# Side-chain changes in a minibinder for an Enterococcus LXG protein

The target was an LXG domain-containing protein from Enterococcus.

Target sequence: MGLIYSSSDSSQLISALQKNIQSGKEASEQLKSGSQQVIAAVDGKTLSGAAYTAGKGLFSDLIVPTINKVTSAINSIESELQTYSSADALVSGEGTLDEDKLMQ

Starting minibinder: GKEERKAAKREKHKKRMQKQADELFAEIKASIEAFIDEVDKLPEGSPEYNAAVAREKATVRSLLARMVAVMATTLLLQLAVSLFDNN

Structure prediction before any mutation:
Amino acid sequence: MGLIYSSSDSSQLISALQKNIQSGKEASEQLKSGSQQVIAAVDGKTLSGAAYTAGKGLFSDLIVPTINKVTSAINSIESELQTYSSADALVSGEGTLDEDKLMQ
Amino acid sequence: GKEERKAAKREKHKKRMQKQADELFAEIKASIEAFIDEVDKLPEGSPEYNAAVAREKATVRSLLARMVAVMATTLLLQLAVSLFDNN
């Protein structure tokens, strides 16, 4: 029944979310790596100052802020999971105590 | 076993996302290169320069939004595998 707390089900949820957060961090690193490759291609061109400035502006105005927003969102979700994990540990500790009583 | 099969499905989604992200970055790179070659011929601050900058910002913004959508979709599919896929 999905309406009753289970420490096993809660642990499975926490583990799945932790894996998902790690995948998000890896994807964020892929975004950073791809943007660095694009930056390197722009830096390799011989350009007027205005053209160079316009090209680099796309990175500072759009690409970098987008990557920062994605990274911040993933970090925020990780913080929320830590709060949930701490609360779950308190509830699980109470359930574990009850189980130990029954086993005695 | 089940956890090994789930990990393999998550890895498949990750690899698909990596390919889609590489393709989108290739599009962004090509768009920026063409944009820079275009504006290199224009006086800074001219109406043509300003129009080209605005168009390129919209193009890059759209490609970045698609990249974020690919990432979000992949993360949701991977989470679904972790929570619900028993096959």

Every structure and binding outcome here came from prediction, not measurement.

## Toward the ends of the binder's helices

The first variant made the change Leu79Tyr in the binder's second helix, where leucine lay against the target's Ala16, Leu17 and Asn20. The predicted verdict was that binding worsened, so the starting design remained the reference, the best design so far. The tyrosine could not be placed reliably, which left no contacts to explain the result.

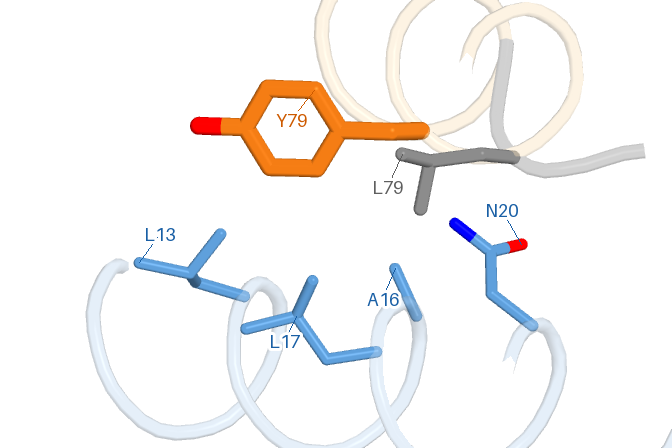
Leu79Tyr beside target Leu13, Ala16, Leu17 and Asn20, with the old side chain in gray, the new one in orange and target residues in blue. Dashes in these pictures mark polar contacts in a single prediction; only those that persist from model to model count as bonds in the text.

Ile36Leu changed a residue late in the first helix that touched the target's Val42, Leu47 and Gly55. The model expected binding to rise sharply, and this variant became the reference. Leucine kept Val42 and Leu47 and traded Gly55 for the target's Lys45, while binder Asp40 also gained contact with Leu47. Isoleucine and leucine are the same size but branch at different carbons, so the gain probably came from a shape better suited to this stretch of target helix and loop.

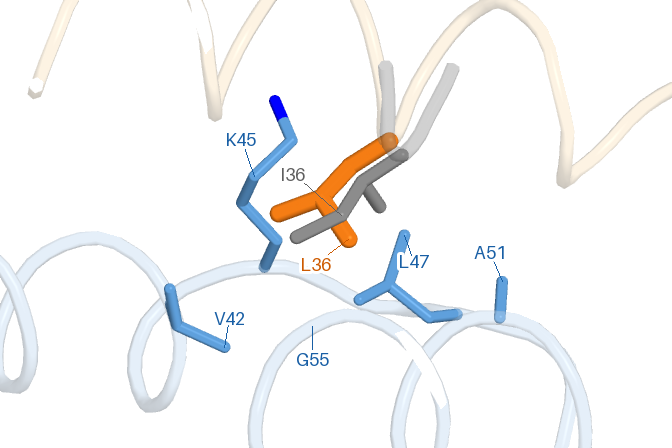
Ile36Leu with target Val42, Lys45, Leu47, Ala51 and Gly55.

Glu56Asp shortened a second-helix side chain that rested on the target's Leu58. The binder's modelled grip loosened, and glutamate stayed. Aspartate carried the same charge but hardly reached Leu58, suggesting that glutamate's extra carbon helped cover that hydrophobic neighbor.

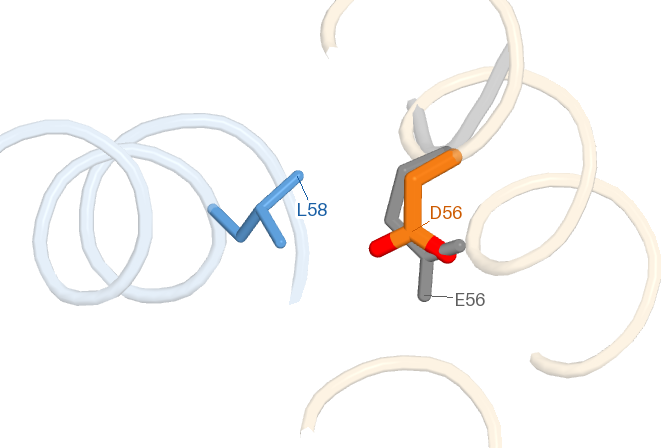
Glu56Asp next to target Leu58.

Leu79Ser put a small polar residue in place of the leucine that met the target's Ala16, Leu17 and Asn20. This variant was predicted to bind far more weakly than the reference and was dropped. Serine formed a hydrogen bond to Asn20 but let go of Ala16 and Leu17, and binder Leu75 slipped off the target's Ser23 and Gly24. The hydrogen bond was apparently poor payment for the lost nonpolar packing.

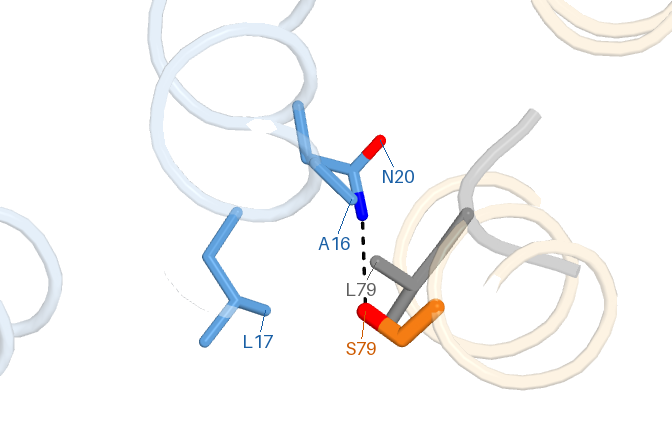
Leu79Ser with target Ala16, Leu17 and Asn20.

## Around target Leu31 and Leu58

The next variant combined Arg10Lys, Phe25Pro and Glu44Asp. On the target, the arginine touched Lys19, the phenylalanine covered Leu31, Gly34 and Ser35, and the glutamate reached from the binder's loop to Ala50. In predicted binding, the set fell far short of the reference and was discarded. No trustworthy structure emerged. Proline lacks the backbone amide hydrogen that a helix relies on, making it a plausible culprit, but its effect was not separated from the others.

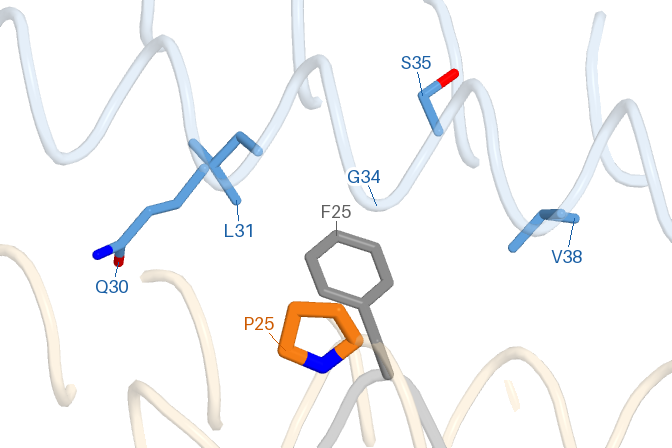
Phe25Pro with target Gln30, Leu31, Gly34, Ser35 and Val38.

Phe25Val, on its own, replaced the ring lying across the target's Leu31, Gly34 and Ser35. Following this change, computed binding was greatly reduced, and the reference stood. Valine held on to Gly34 alone. It was probably too short to reach Leu31, the large hydrophobic side chain in this patch.

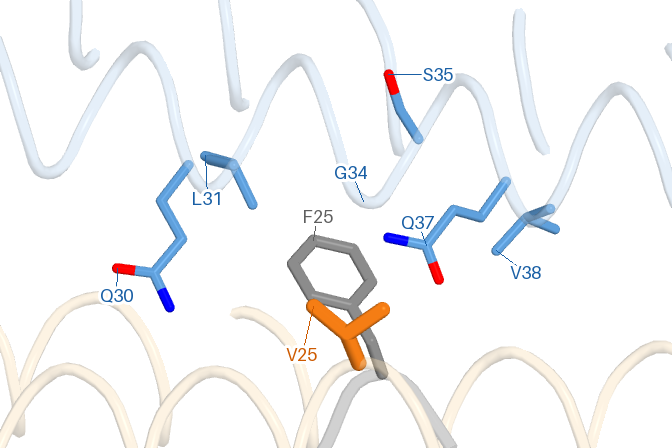
Phe25Val with target Gln30, Leu31, Gly34, Ser35, Gln37 and Val38.

Phe25Leu offered a longer aliphatic substitute for the same ring over target Leu31, Gly34 and Ser35. The prediction came back as much worse binding, so phenylalanine stayed. Like valine, leucine touched only Gly34, and in both variants binder Leu79 lost the target's Asn20. In this version of the binder, leucine also seemed unable to make up for the ring's contact with Leu31.

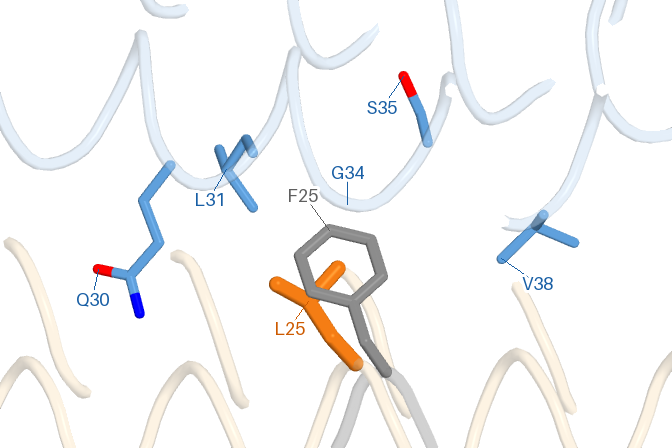
Phe25Leu with target Gln30, Leu31, Gly34, Ser35 and Val38.

Met71Thr altered a second-helix residue that stretched between the target's Ala27, Val70 and Ile74. Binding was expected to fall, and the change was not kept. Threonine only grazed Ala27. Spanning those residues likely took a long, flexible side chain, whereas threonine is short, branched and partly polar.

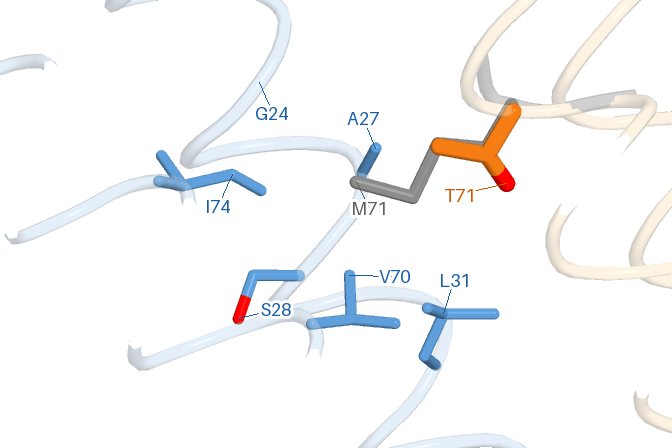
Met71Thr with target Gly24, Ala27, Ser28, Leu31, Val70 and Ile74.

Phe35Leu removed a first-helix ring that sat against the target's Ala54 and Leu58. The predicted hold on the target slackened, leaving the reference unchanged. Leucine made only glancing contact with either residue, and binder Asp40 lost the target's Leu47. Being hydrophobic was apparently not enough here without the ring's reach.

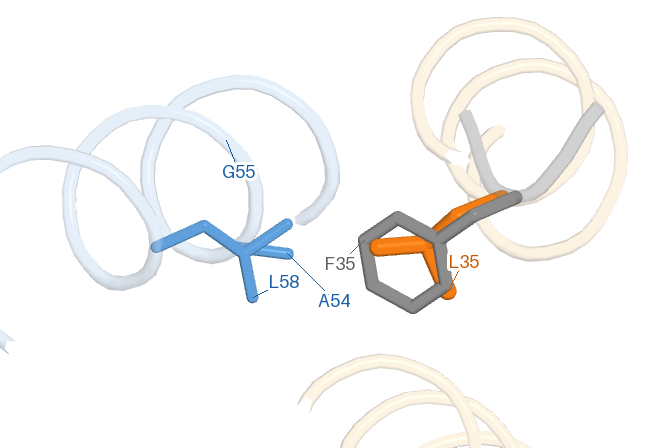
Phe35Leu with target Ala54, Gly55 and Leu58.

Ala21Leu enlarged a first-helix residue that just brushed the target's Gln30. The variant was predicted to bind more strongly than the reference and took its place, carrying Ile36Leu along. Leucine settled against both Gln30 and Leu31 of the target, probably filling space that alanine had left empty. Farther away, binder Gln78 gained a hydrogen bond to target Ser23, and binder Leu75 took over from Leu79 in packing against target Asn20.

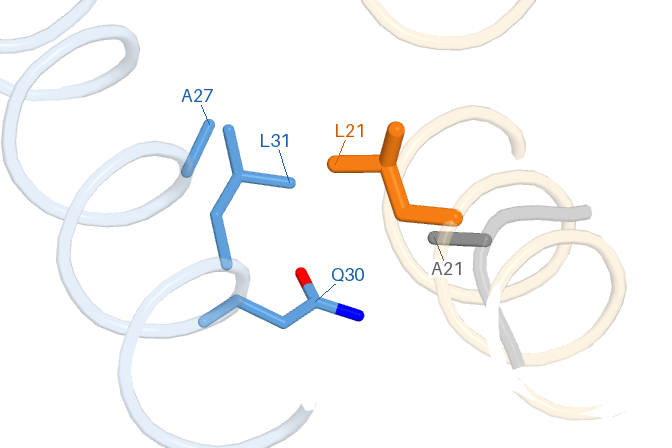
Ala21Leu with target Ala27, Gln30 and Leu31.

## Across both binder helices

Met17Leu, Asp22Tyr and Leu75Tyr came together. The methionine touched target Ala27, and the aspartate hydrogen-bonded to target Gln30. The leucine lay along the target's Asn20, Ser23 and Gly24, with a backbone hydrogen bond to Asn20. After these changes, modelled binding dropped steeply, and none was kept.

The new Leu17 and Tyr22 scarcely met their former partners, Tyr75 retained only packing against Asn20, and binder Gln78 lost its bond to Ser23. Contact thinned at every changed position, so no single change could be blamed.

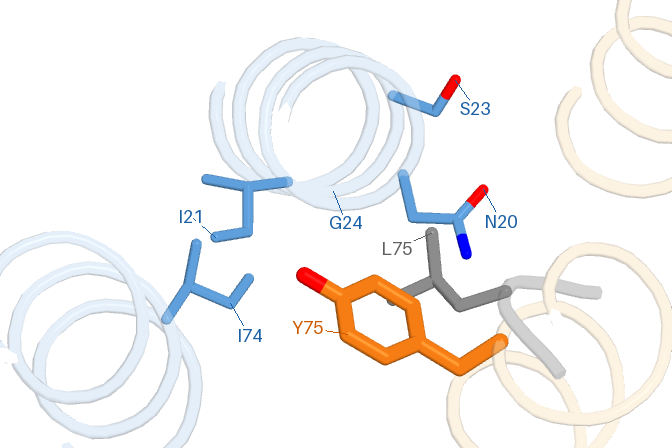
Leu75Tyr with target Asn20, Ile21, Ser23, Gly24 and Ile74.

Another variant carried Leu21Glu, Val60Leu and Leu64Lys. Binder Leu21 had rested on the target's Gln30 and Leu31, while Val60 and Leu64 shared the target's Leu62 and Ile63, with Leu64 also reaching Thr66. The set underperformed the reference by a wide margin in predicted binding and was set aside.

Glu21 now met target Ala27 and Leu31, Leu60 added target Leu58, and Lys64 kept only Thr66. Placing charges against nonpolar surfaces strips them of water without offering a partner, which may explain the loss, though the changes were not tested separately.

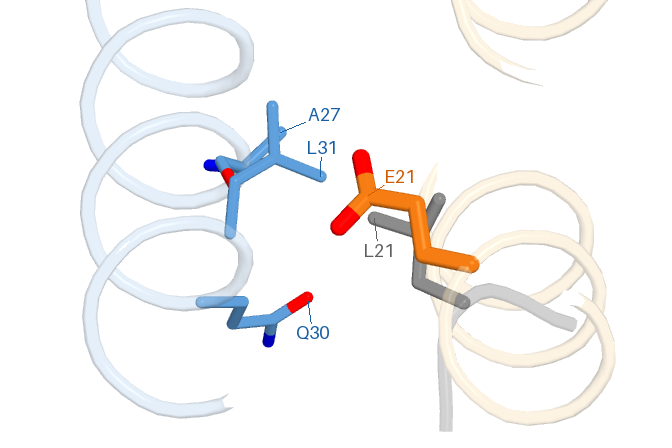
Leu21Glu with target Ala27, Gln30 and Leu31.

Asp40Phe, Leu64Gln and Leu79Ser were tried as a group. The aspartate hydrogen-bonded to both the backbone and side chain of target Ser48 and touched Leu47 and Ala51. Binder Leu64 covered the target's Leu62, Ile63 and Thr66, and Leu79 its Ala16 and Leu17. The computed verdict was far worse binding, and the group was dropped.

Phe40 lost the Ser48 bonds, Gln64 gave up Leu62 while hydrogen-bonding to Thr66, and Ser79 again exchanged packing for a bond to Asn20. Leu79Ser had already been very costly alone, so the share owed to the other changes was unclear.

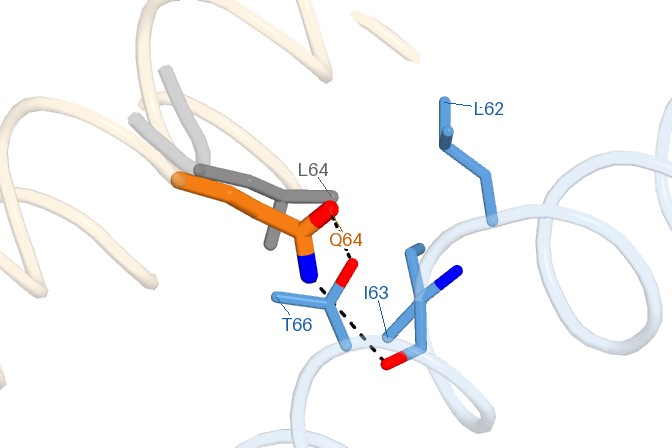
Leu64Gln with target Leu62, Ile63 and Thr66.

## Along the target helix from Gln12 to Ala41

Ser82Asp added a charge near the binder's C-terminus, where serine touched the target's Ala16. The model expected binding to hold about level, and the reference kept its serine. Aspartate preserved the Ala16 contact and added a backbone hydrogen bond with target Gln12. At the edge of an interface, where water competes for polar groups, such a bond may be worth little.

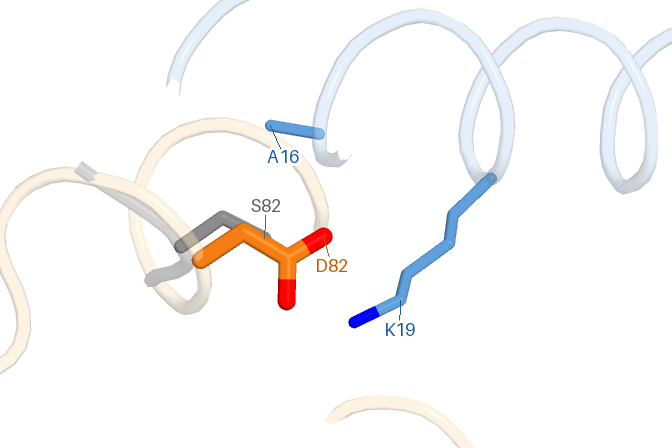
Ser82Asp with target Ala16 and Lys19.

Gln18Ile, Leu21Tyr and Glu33Lys all fell in the first helix. The glutamine touched target Gln30 and shared a backbone hydrogen bond with it, the leucine met target Gln30 and Leu31, and the glutamate skimmed target Ala41. The modelled grip loosened greatly, and the reference stood.

Tyr21 kept leucine's partners, but Ile18 drew away from Gln30 and Lys33 hardly engaged the target. Elsewhere, binder Asp22, Phe25 and Met71 lost their contacts with target Gln30, Ser35 and Leu31, respectively. The bulky tyrosine may have disturbed its neighbors, although the loss of Gln18 could have mattered as much.

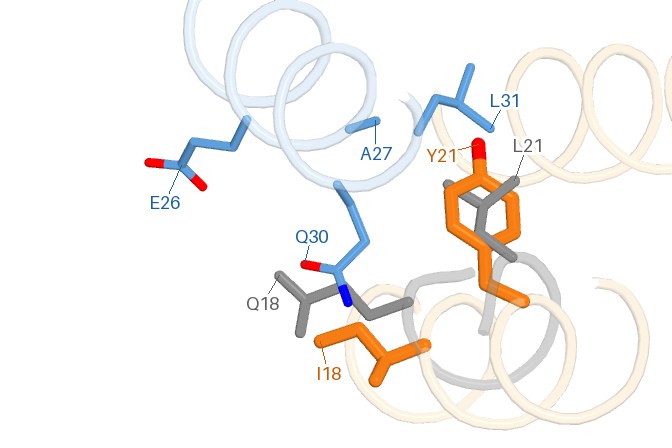
Leu21Tyr and Gln18Ile with target Glu26, Ala27, Gln30 and Leu31.

Gln78His replaced a second-helix residue that hydrogen-bonded to the target's Ser23. The variant was predicted to bind roughly on par with the reference and was not adopted. Histidine lay against target Lys19, Asn20 and Ser23 and hydrogen-bonded to Asn20 and Ser23. Those added contacts did not explain the flat result; perhaps the cost of burying polar groups offset them.

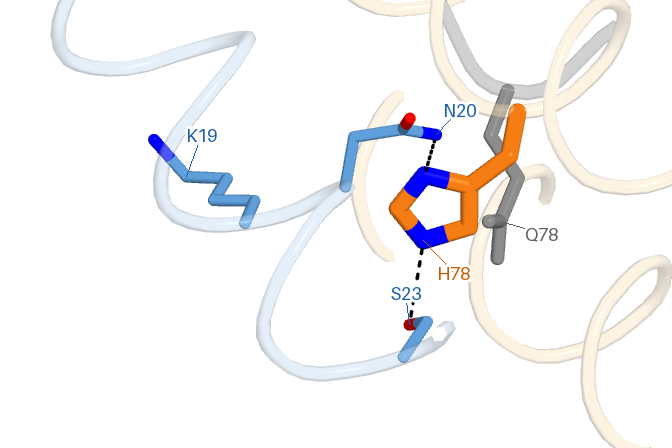
Gln78His with target Lys19, Asn20 and Ser23.

## The central face and its borders

Ile28Met, Glu33Leu and Tyr49Phe formed the next variant. In the first helix, the isoleucine and glutamate made only faint contact with the target's Ile63 and Ala41, respectively. In the second, the tyrosine lay on target Ala50 and Ala54 and hydrogen-bonded to the Ala50 backbone. The set outperformed the reference in predicted binding, and all three changes were carried forward.

Met28 now pressed against Ile63, and Leu33 against the target's Ala41 and Lys45. Phe49 stayed on both alanines without the hydrogen bond. Broader nonpolar contact was a likely reason for the gain, but no individual change could be credited.

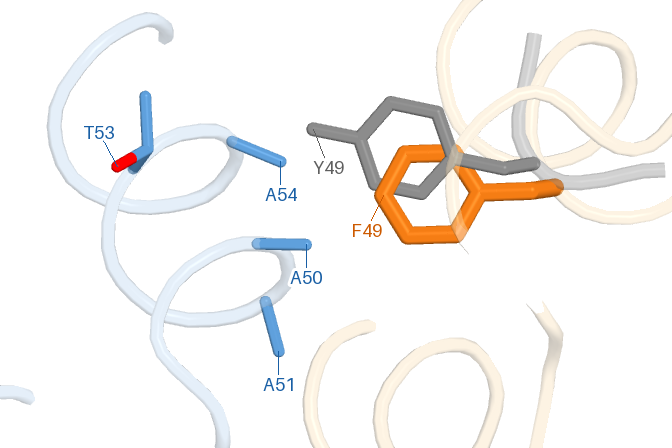
Tyr49Phe with target Ala50, Ala51, Thr53 and Ala54.

Phe25Leu was then made in this updated reference, where the ring still covered the target's Leu31, Gly34 and Ser35. Following the change, computed binding was essentially unaltered, and phenylalanine was retained. This time leucine reached Leu31 as well as Gly34, and binder Leu21 gained target Ala27. The same change had been very costly before positions 21, 28, 33 and 49 were altered. The new surroundings may have helped keep Leu31 covered, making the ring less important.

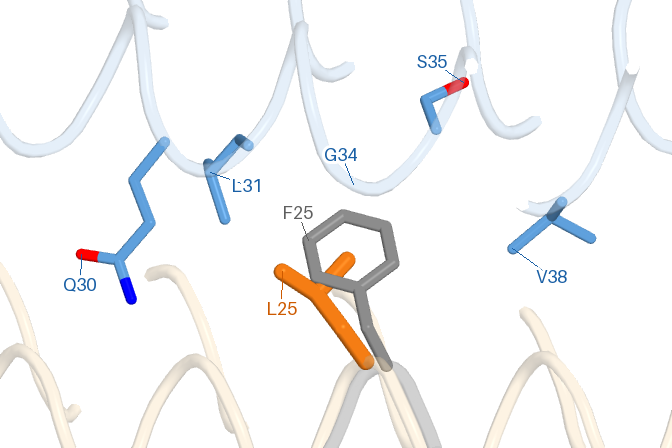
Phe25Leu beside target Gln30, Leu31, Gly34, Ser35 and Val38.

## The whole interface

The best design overall carried Ala21Leu, Ile28Met, Glu33Leu, Ile36Leu and Tyr49Phe. It was predicted to bind far better than the start, and its interface was modelled with confidence.

Final sequence: GKEERKAAKREKHKKRMQKQLDELFAEMKASILAFLDEVDKLPEGSPEFNAAVAREKATVRSLLARMVAVMATTLLLQLAVSLFDNN

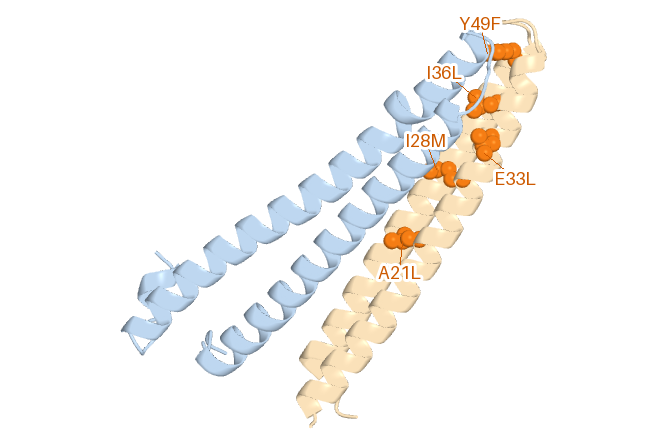
The final complex, with the target in pale blue, the binder in pale orange and the side chains that differ from the start as orange spheres.

Against this target, the predictions favored a long hydrophobic face built from two helices, with side chains matched to each site in shape and reach. The clearest gains came from binder Leu36, against the target's Val42, Lys45 and Leu47, and binder Leu21, against its Gln30 and Leu31. Binder Met28, Leu33 and Phe49 were favored as a group.

Elsewhere on the binder, the predictions preferred an aromatic ring at 35, the long methionine at 71, glutamate over aspartate at 56, and leucine over serine or tyrosine at 79. Position 25 appeared to need a hydrophobic side chain that reached target Leu31, which phenylalanine did consistently and leucine did only in the later design. Polar contacts from binder Asp40 to target Ser48, and from binder Gln18 and Asp22 to target Gln30, remained in the best design, though their value was never isolated.

The predictions argued against shortening side chains that reached the target's hydrophobic residues, or trading that packing for a hydrogen bond. Less certainly, because the evidence came from combined changes, they disfavored proline within the first helix and charged or polar residues at binder positions 21 and 64. Extra hydrogen bonds at 78 and 82 were tolerated, but the gains in predicted binding came with well-fitted nonpolar contact.